Nanobody design against an Atribacteria host attachment protein

A tryptophan in a glycine- and serine-rich loop is the most distinctive residue of this site on the host attachment protein from an Atribacteria bacterium. The rest is mostly helical, with hydrophobic side chains set among lysines. The binder is a 120-residue nanobody (VHH). All structures here are modelled, and every effect on binding is a prediction drawn from them, not a measurement.

Target sequence, possibly one domain of the protein: MEKLFGLWVDHEKAIIVSLIDGSHKVTNVESDIEGRFRLKGGSRSNTPWGIQSATSESKRDFRYIKHLNIYFQHIIDLLKDAKQIYIFGPGEAKFELKKKIEKNNILLDKISDIETTDKLTEPQIVAKVKKYFEEE

Starting nanobody: QVQLQESGGGLVQPGGSLRLSCTASESLDGFDIYGWYRQISGKERELVARIIEFLDITDYSDSVKGRFTITRDNTKNTVYLQMNSLKRGDTAVYYCNAVGLGVIPDEDIWGQGTQVTVSS

Predicted structure:
Amino acid sequence: MEKLFGLWVDHEKAIIVSLIDGSHKVTNVESDIEGRFRLKGGSRSNTPWGIQSATSESKRDFRYIKHLNIYFQHIIDLLKDAKQIYIFGPGEAKFELKKKIEKNNILLDKISDIETTDKLTEPQIVAKVKKYFEEE
Amino acid sequence: QVQLQESGGGLVQPGGSLRLSCTASESLDGFDIYGWYRQISGKERELVARIIEFLDITDYSDSVKGRFTITRDNTKNTVYLQMNSLKRGDTAVYYCNAVGLGVIPDEDIWGQGTQVTVSS
């Protein structure tokens, strides 16, 4: 059975709402990122995973990138049966997740909308997802 | 597997410009990080520039910042390095690199390198 998904996402967590046959299910995914730093467009070692020694800042940046990739991959795994995906959230995470999804041939054309929103409570997120797909 | 081929190297005078190209034999859709590295004679290979695509981040080493620009053409499976205001210290073999992030192990591929020589 194909599912309609809406999700609120930032760099710390995703709240995923699936709709099927008039009911809904909420799944929470939390990032392993402790929120202590964000990757900037700064210096890097000679390789991303470098045998050539990186500075401690560069090693931290690789850990951040890998943790963020693991987090987005967990979200993508939960979306495997999607018919449509509606993504929203307050910052850059939704656009970064969209780019990861677009590399997945199965999900490439399933994103129906992406929207910038403020921080929302779980009930608000559920209501927003239900409203979006009722108007579809 | 996917192979990377660099081109555009050569001899140029100080202050001059070159554009390096790195073309993939197949789609780079499984890759997340694209970069240029260089090896100056007698030194270890060092990062020049990289793109971390899903984060929209572009990194440059301090020695090239403001002079070099990395770009990617998604439709041509090609990564470019525009090198302006070249200095003698930029003389090196330049290597293209692509990295696919995975759980373990990451995919990591390299081109064969192209020589850039800055000399009057």

Numbering runs sequentially along each chain, not by an antibody scheme. Changes are always in the binder, and each mutant is made from and compared with the template, the best design so far.

The first mutant is D106N, in CDR3, where Asp106 forms a salt bridge with target Lys66. Against the target, it is predicted to perform on par with the template. Asn106 keeps no steady contact and the binder shifts. The bridge seems to add little here, as is common for ion pairs exposed to water.

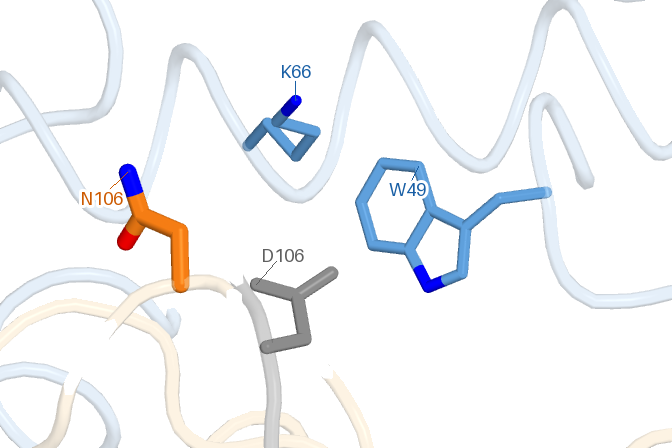
D106N near target Trp49 and Lys66, with the old side chain in gray, the new one in orange and target residues in blue. Here and below, any dashes link polar atoms that lie close in one sampled model; the text follows the consensus of the predictions, so the two can differ.

D32W replaces a CDR1 aspartate paired with target Lys100, and I57L a CDR2 isoleucine resting on target Leu39. For this mutant, the predicted strength of binding shrinks sharply. The model finds no reliable placement for the binder. Trading a small anion for a bulky indole beside a lysine is the likelier cause, though the two changes are not tested apart.

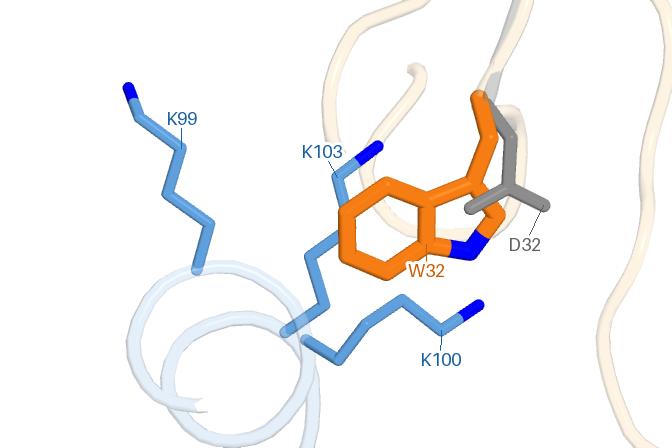
D32W laid onto the template's pose, with target Lys99, Lys100 and Lys103.

D29Y alters a CDR1 aspartate that only grazes target Lys103, while D106Q removes the charge facing target Lys66. Predicted binding verdict: steady. In a shifted pose, Tyr29 lies against target Lys103 and Asn104, and Gln106 has no lasting partner. The ring's new contact brings no evident net gain.

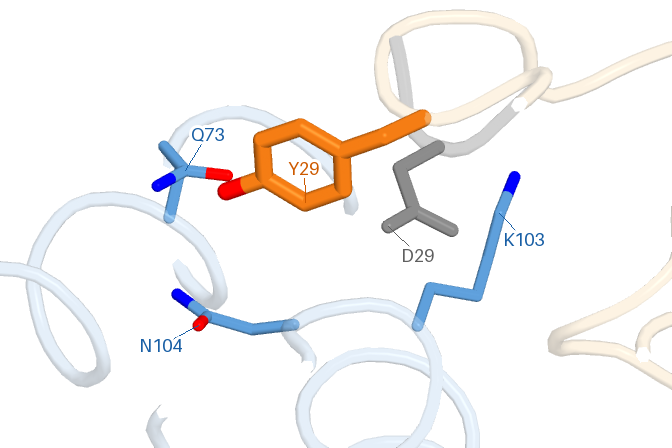
D29Y with target Gln73, Lys103 and Asn104, the old binder laid onto the new pose.

D29T and D106K revisit the same positions, the first at the fringe of target Lys103 and the second bridged to target Lys66. The mutant is expected to bind about as well as the template. The binder moves, Thr29 still just brushes Lys103, and Lys106 makes no regular contact. Since even a reversed charge is tolerated, this design probably does not depend on Asp106.

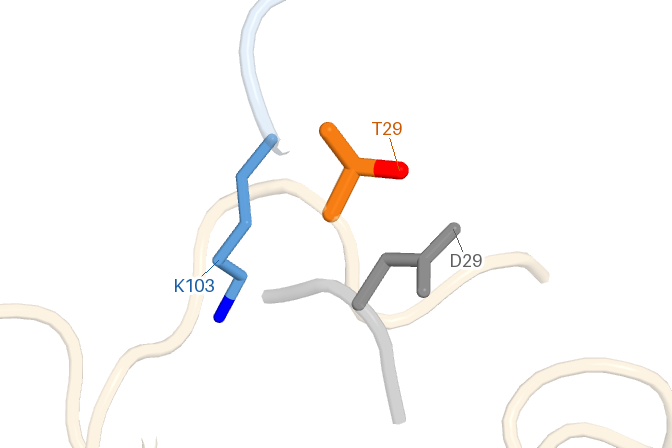
D29T beside target Lys103.

I52F and F54I exchange two hydrophobic side chains in CDR2. Ile52 sits on target Ile65, and Phe54 nestles among target Ile65, Leu68, Asn69, Phe72 and Lys100. Modelled binding weakens, and no dependable pose emerges. The composition is the same as before, which suggests that shape matters: isoleucine may underfill the space of the flat ring, or a ring at 52 may crowd it.

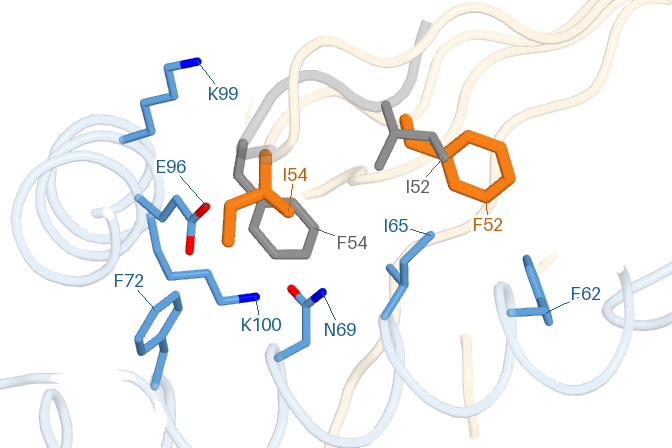
F54I and I52F with target Phe62, Ile65, Asn69, Phe72, Glu96, Lys99 and Lys100.

R50G removes a CDR2 arginine in marginal contact with target Phe62, and L101E puts a charge in place of a CDR3 leucine lying against target Asn69. Predicted binding verdict: worsened. The binder's position becomes uncertain. A carboxylate may be costly to shield from water where leucine packed, and glycine may loosen the strand leading into CDR2.

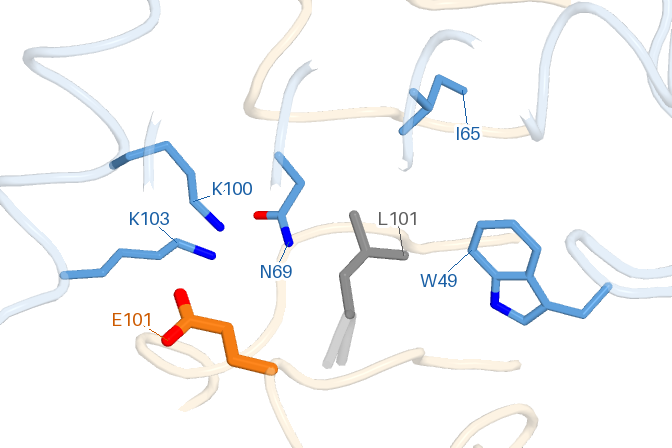
L101E laid onto the template's pose, with target Trp49, Ile65, Asn69, Lys100 and Lys103.

V103I and P105G change two CDR3 residues, neither in steady contact with the target. This mutant is predicted to outperform the template. The pose shifts and binder Ile103 reaches target Gln73, while Gly105 stays out of contact. The extra carbon may extend the packing, or losing proline may let the loop settle differently. Both changes are carried into the new template.

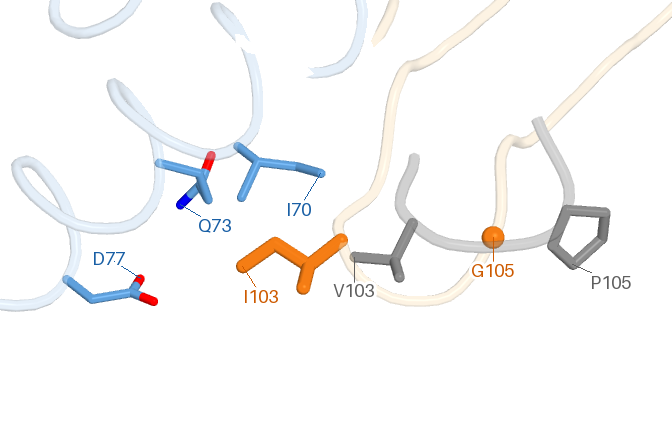
V103I and P105G with target Ile70, Gln73 and Asp77.

E53Y and F54W enlarge neighboring CDR2 residues: Glu53, salt-bridged to target Lys103, and Phe54, in its niche by target Leu68 and Phe72. The computed strength of binding falls steeply, and the model cannot settle on a pose. Tryptophan may be too large for the niche, though the lost charge and added bulk at 53 could also contribute.

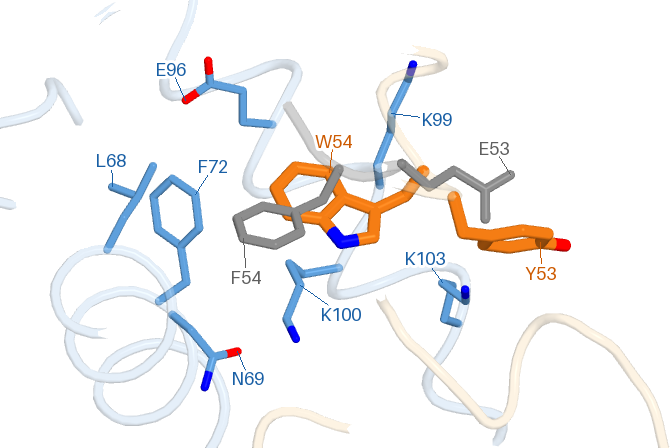
F54W and E53Y laid onto the template's pose, with target Leu68, Asn69, Phe72, Glu96, Lys99, Lys100 and Lys103.

D32Y replaces the aspartate that pairs with target Lys100, and L55M the CDR2 leucine that lies on target Leu68 and Glu96. Predicted binding verdict: much worse. No trustworthy pose results. Leucine to methionine is usually mild, so suspicion again falls on an aromatic ring displacing Asp32.

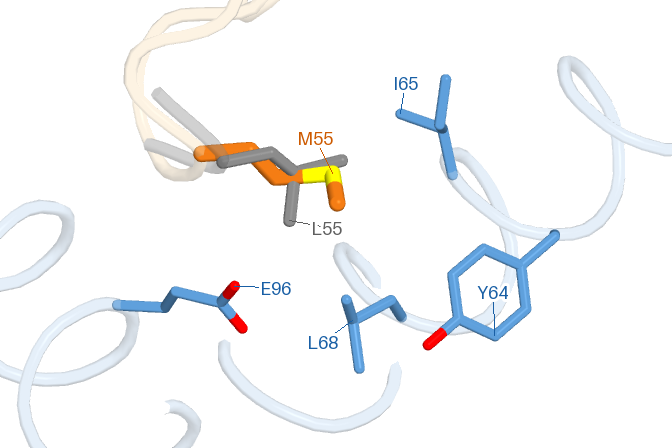
L55M with target Tyr64, Ile65, Leu68 and Glu96.

F54Y adds a hydroxyl to the ring in the niche, and G102R puts a long cation on a CDR3 glycine that skims target Lys66 and Asn69. The mutant is predicted to perform far below the template. In a shifted pose, Tyr54 keeps target Asn69, Phe72 and Lys100 and adds Lys99, but leaves Ile65 and Leu68. Arg102 only grazes target Lys66 and Ile70, and binder Ile103 loses target Gln73. The hydroxyl may draw the ring off the hydrophobic residues, and arginine is probably unwelcome beside a lysine.

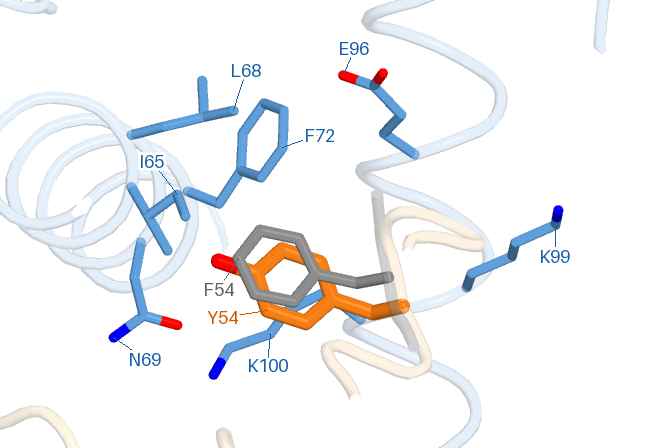
F54Y with target Ile65, Leu68, Asn69, Phe72, Glu96, Lys99 and Lys100.

I57R changes a CDR2 isoleucine that, in the current template, has no steady target contact. For this mutant, the predicted strength of binding grows. Arg57 forms a salt bridge with target Asp61, and as the pose adjusts binder Arg50 forms one too. Binder Asp29 gains a backbone hydrogen bond to target Lys103, while binder Asp59 comes near the like charge of Asp61. The two arginines plausibly outweigh that repulsion. I57R joins the template.

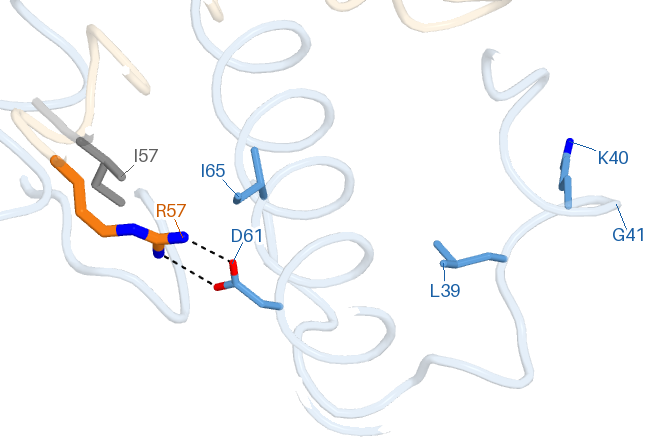
I57R with target Leu39, Lys40, Gly41, Asp61 and Ile65.

Y34T shortens a CDR1 tyrosine hydrogen-bonded to target Lys103, and R50G removes an arginine now paired with target Asp61. Predicted binding verdict: sharply worsened. The binder shifts, leaving both new residues only faintly in touch with target Trp49. Binder Asp29 and Phe31 lose their backbone bonds to Lys103, and binder Tyr37 comes off Trp49. A new bridge from Asp29 to Lys103 and packing of binder Ile52 and Asp59 on Trp49 apparently cannot make up for losing two polar anchors.

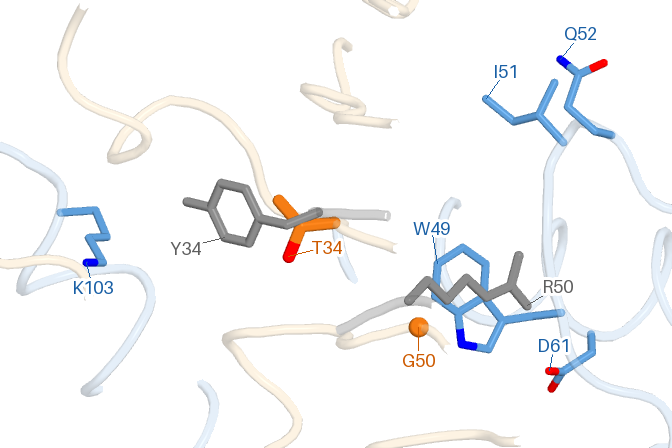
R50G and Y34T with target Trp49, Ile51, Gln52, Asp61 and Lys103.

G102L and I104M both lie in CDR3, where Gly102 skims target Lys66 and Asn69 and Ile104 has no regular partner. The mutant is expected to bind less well than the template. Neither new side chain holds a contact. In the altered pose, binder Phe54 and Leu101 gain contacts with target Asn69, and Leu101 with target Phe62, but binder Tyr37 leaves target Trp49. The contacts do not clearly explain the drop; the loop may need glycine's flexibility at 102.

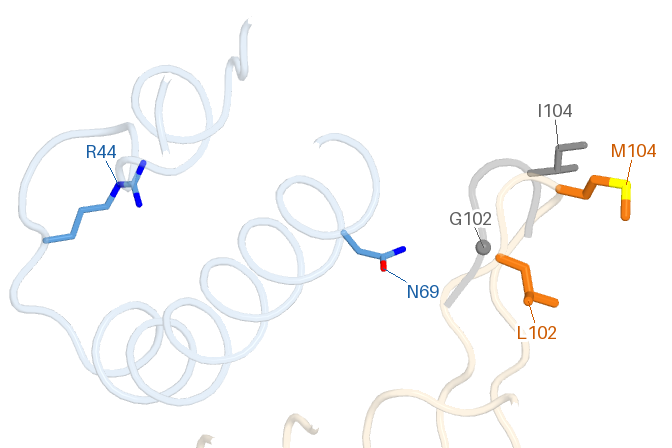
G102L and I104M with target Arg44 and Asn69.

G105A adds a methyl group to a CDR3 residue away from the target, and D108E lengthens an aspartate at the margin of target Asn46 and Thr47. Modelled binding strengthens. Glu108 forms a salt bridge with target Arg44, leans on Trp49 and hydrogen-bonds to the backbone of Gly50. The framework joins in, with binder Tyr37 on target Ile51, binder Glu44 bonded to target Ser53 and binder Arg45 to the target Gly50 backbone. Binder Asp29 loses its backbone bond to target Lys103. Glutamate's longer reach is the likely reason for the gain, although Ala105, still without contact, may steady the loop. The template takes both changes.

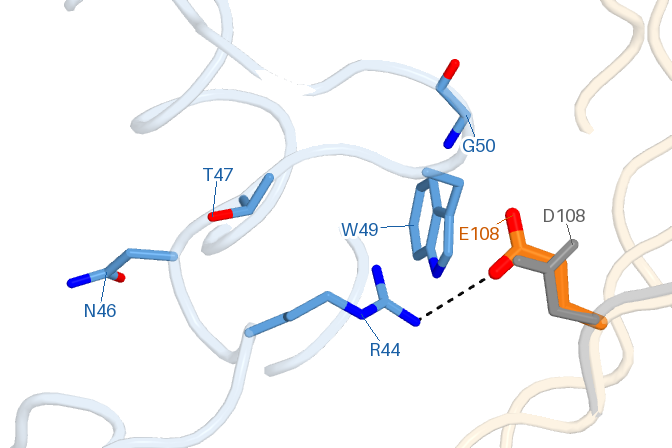
D108E with target Arg44, Asn46, Thr47, Trp49 and Gly50.

D32Y and D56N remove two acids, Asp32 bridged to target Lys100 and CDR2 Asp56 packed against and bridged to target Lys99. Predicted binding verdict: far worse. The model gives no reliable pose. Every mutant with a ring at 32 fares this way, whatever accompanies it, which points to Asp32 without clearing D56N.

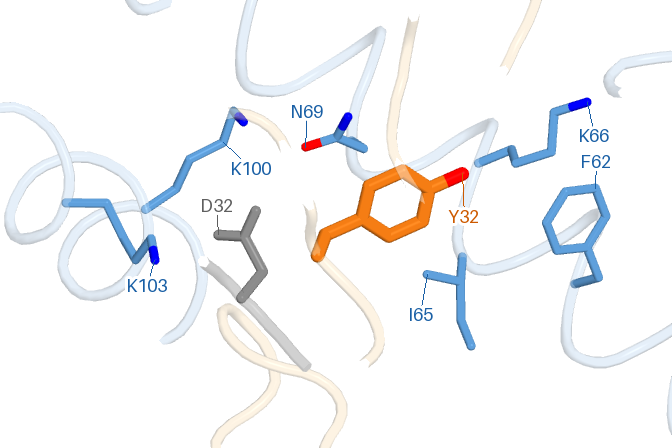
D32Y with target Phe62, Ile65, Lys66, Asn69, Lys100 and Lys103.

E53Q and D56Y also remove two acids, the partners of target Lys103 and Lys99 respectively. This mutant is predicted to match the template. Gln53 rests on target Lys99, and Tyr56 spreads over target Phe95, Glu96 and Lys99. Binder Phe54 adds target Asn69 and Lys99, and binder Leu55 adds target Leu68, while binder Tyr34 loses its bond to Lys103 and binder Tyr37 leaves target Ile51. Broader packing seems to offset the lost salt bridges. The template is unchanged.

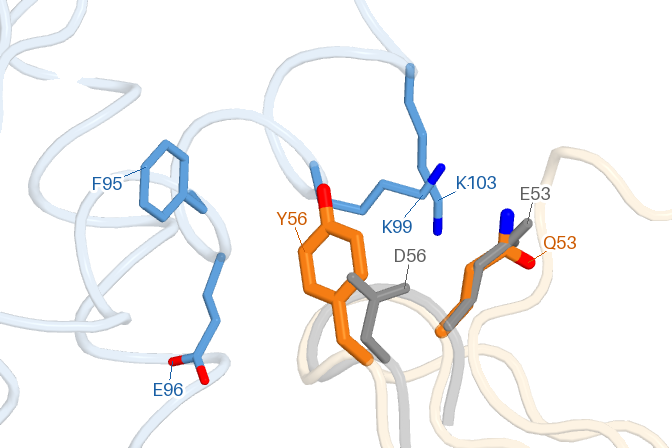
D56Y and E53Q with target Phe95, Glu96, Lys99 and Lys103.

I103T puts a smaller, polar side chain at the CDR3 position that packs against target Gln73. The predicted strength of binding persists. Thr103 keeps the contact, so this spot does not appear to require a purely hydrophobic residue.

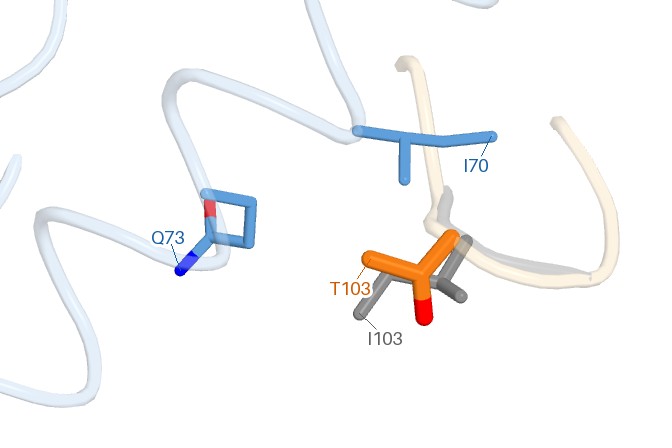
I103T with target Ile70 and Gln73.

The best design overall is the last template, which differs from the start by I57R, V103I, P105A (by way of glycine) and D108E. It is predicted to bind far better than the starting nanobody, and its interface is modelled with confidence.

Final nanobody: QVQLQESGGGLVQPGGSLRLSCTASESLDGFDIYGWYRQISGKERELVARIIEFLDRTDYSDSVKGRFTITRDNTKNTVYLQMNSLKRGDTAVYYCNAVGLGIIADEEIWGQGTQVTVSS

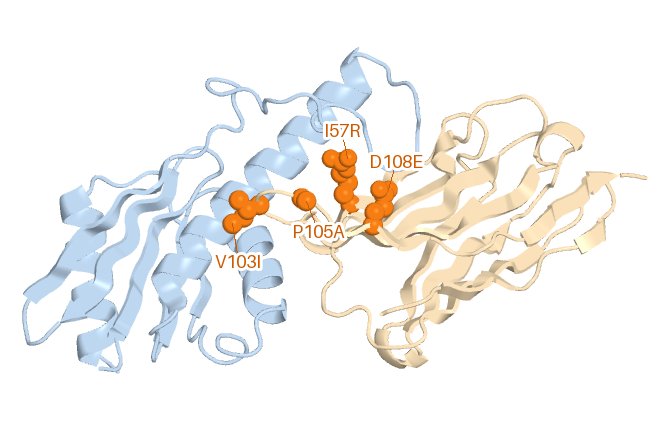
The final complex, with the target in pale blue, the binder in pale orange and side chains that differ from the start as orange spheres.

On the target's helices, the predictions favor a fitted hydrophobic contact ringed by complementary charges. Binder Phe54 sits among target Leu68, Phe72 and Lys100, with binder Ile52 on target Ile65. Around them, the binder does best with aspartate at 32 for target Lys100, tyrosine at 34 for target Lys103, and arginines at 50 and 57 for target Asp61. On the target's loop, the predictions favor glutamate at 108, long enough to reach Arg44 and the Gly50 backbone, with binder Tyr37 and Leu101 packed against Trp49.

There is latitude at binder positions 29 and 103, at 53 and 56 when glutamine and tyrosine come together, and at 106, at least in the starting design. The predictions disfavor an aromatic ring at 32, replacing Phe54, stripping the side chain from Arg50 and adding bulk at Gly102, although each of these is seen only alongside a second change.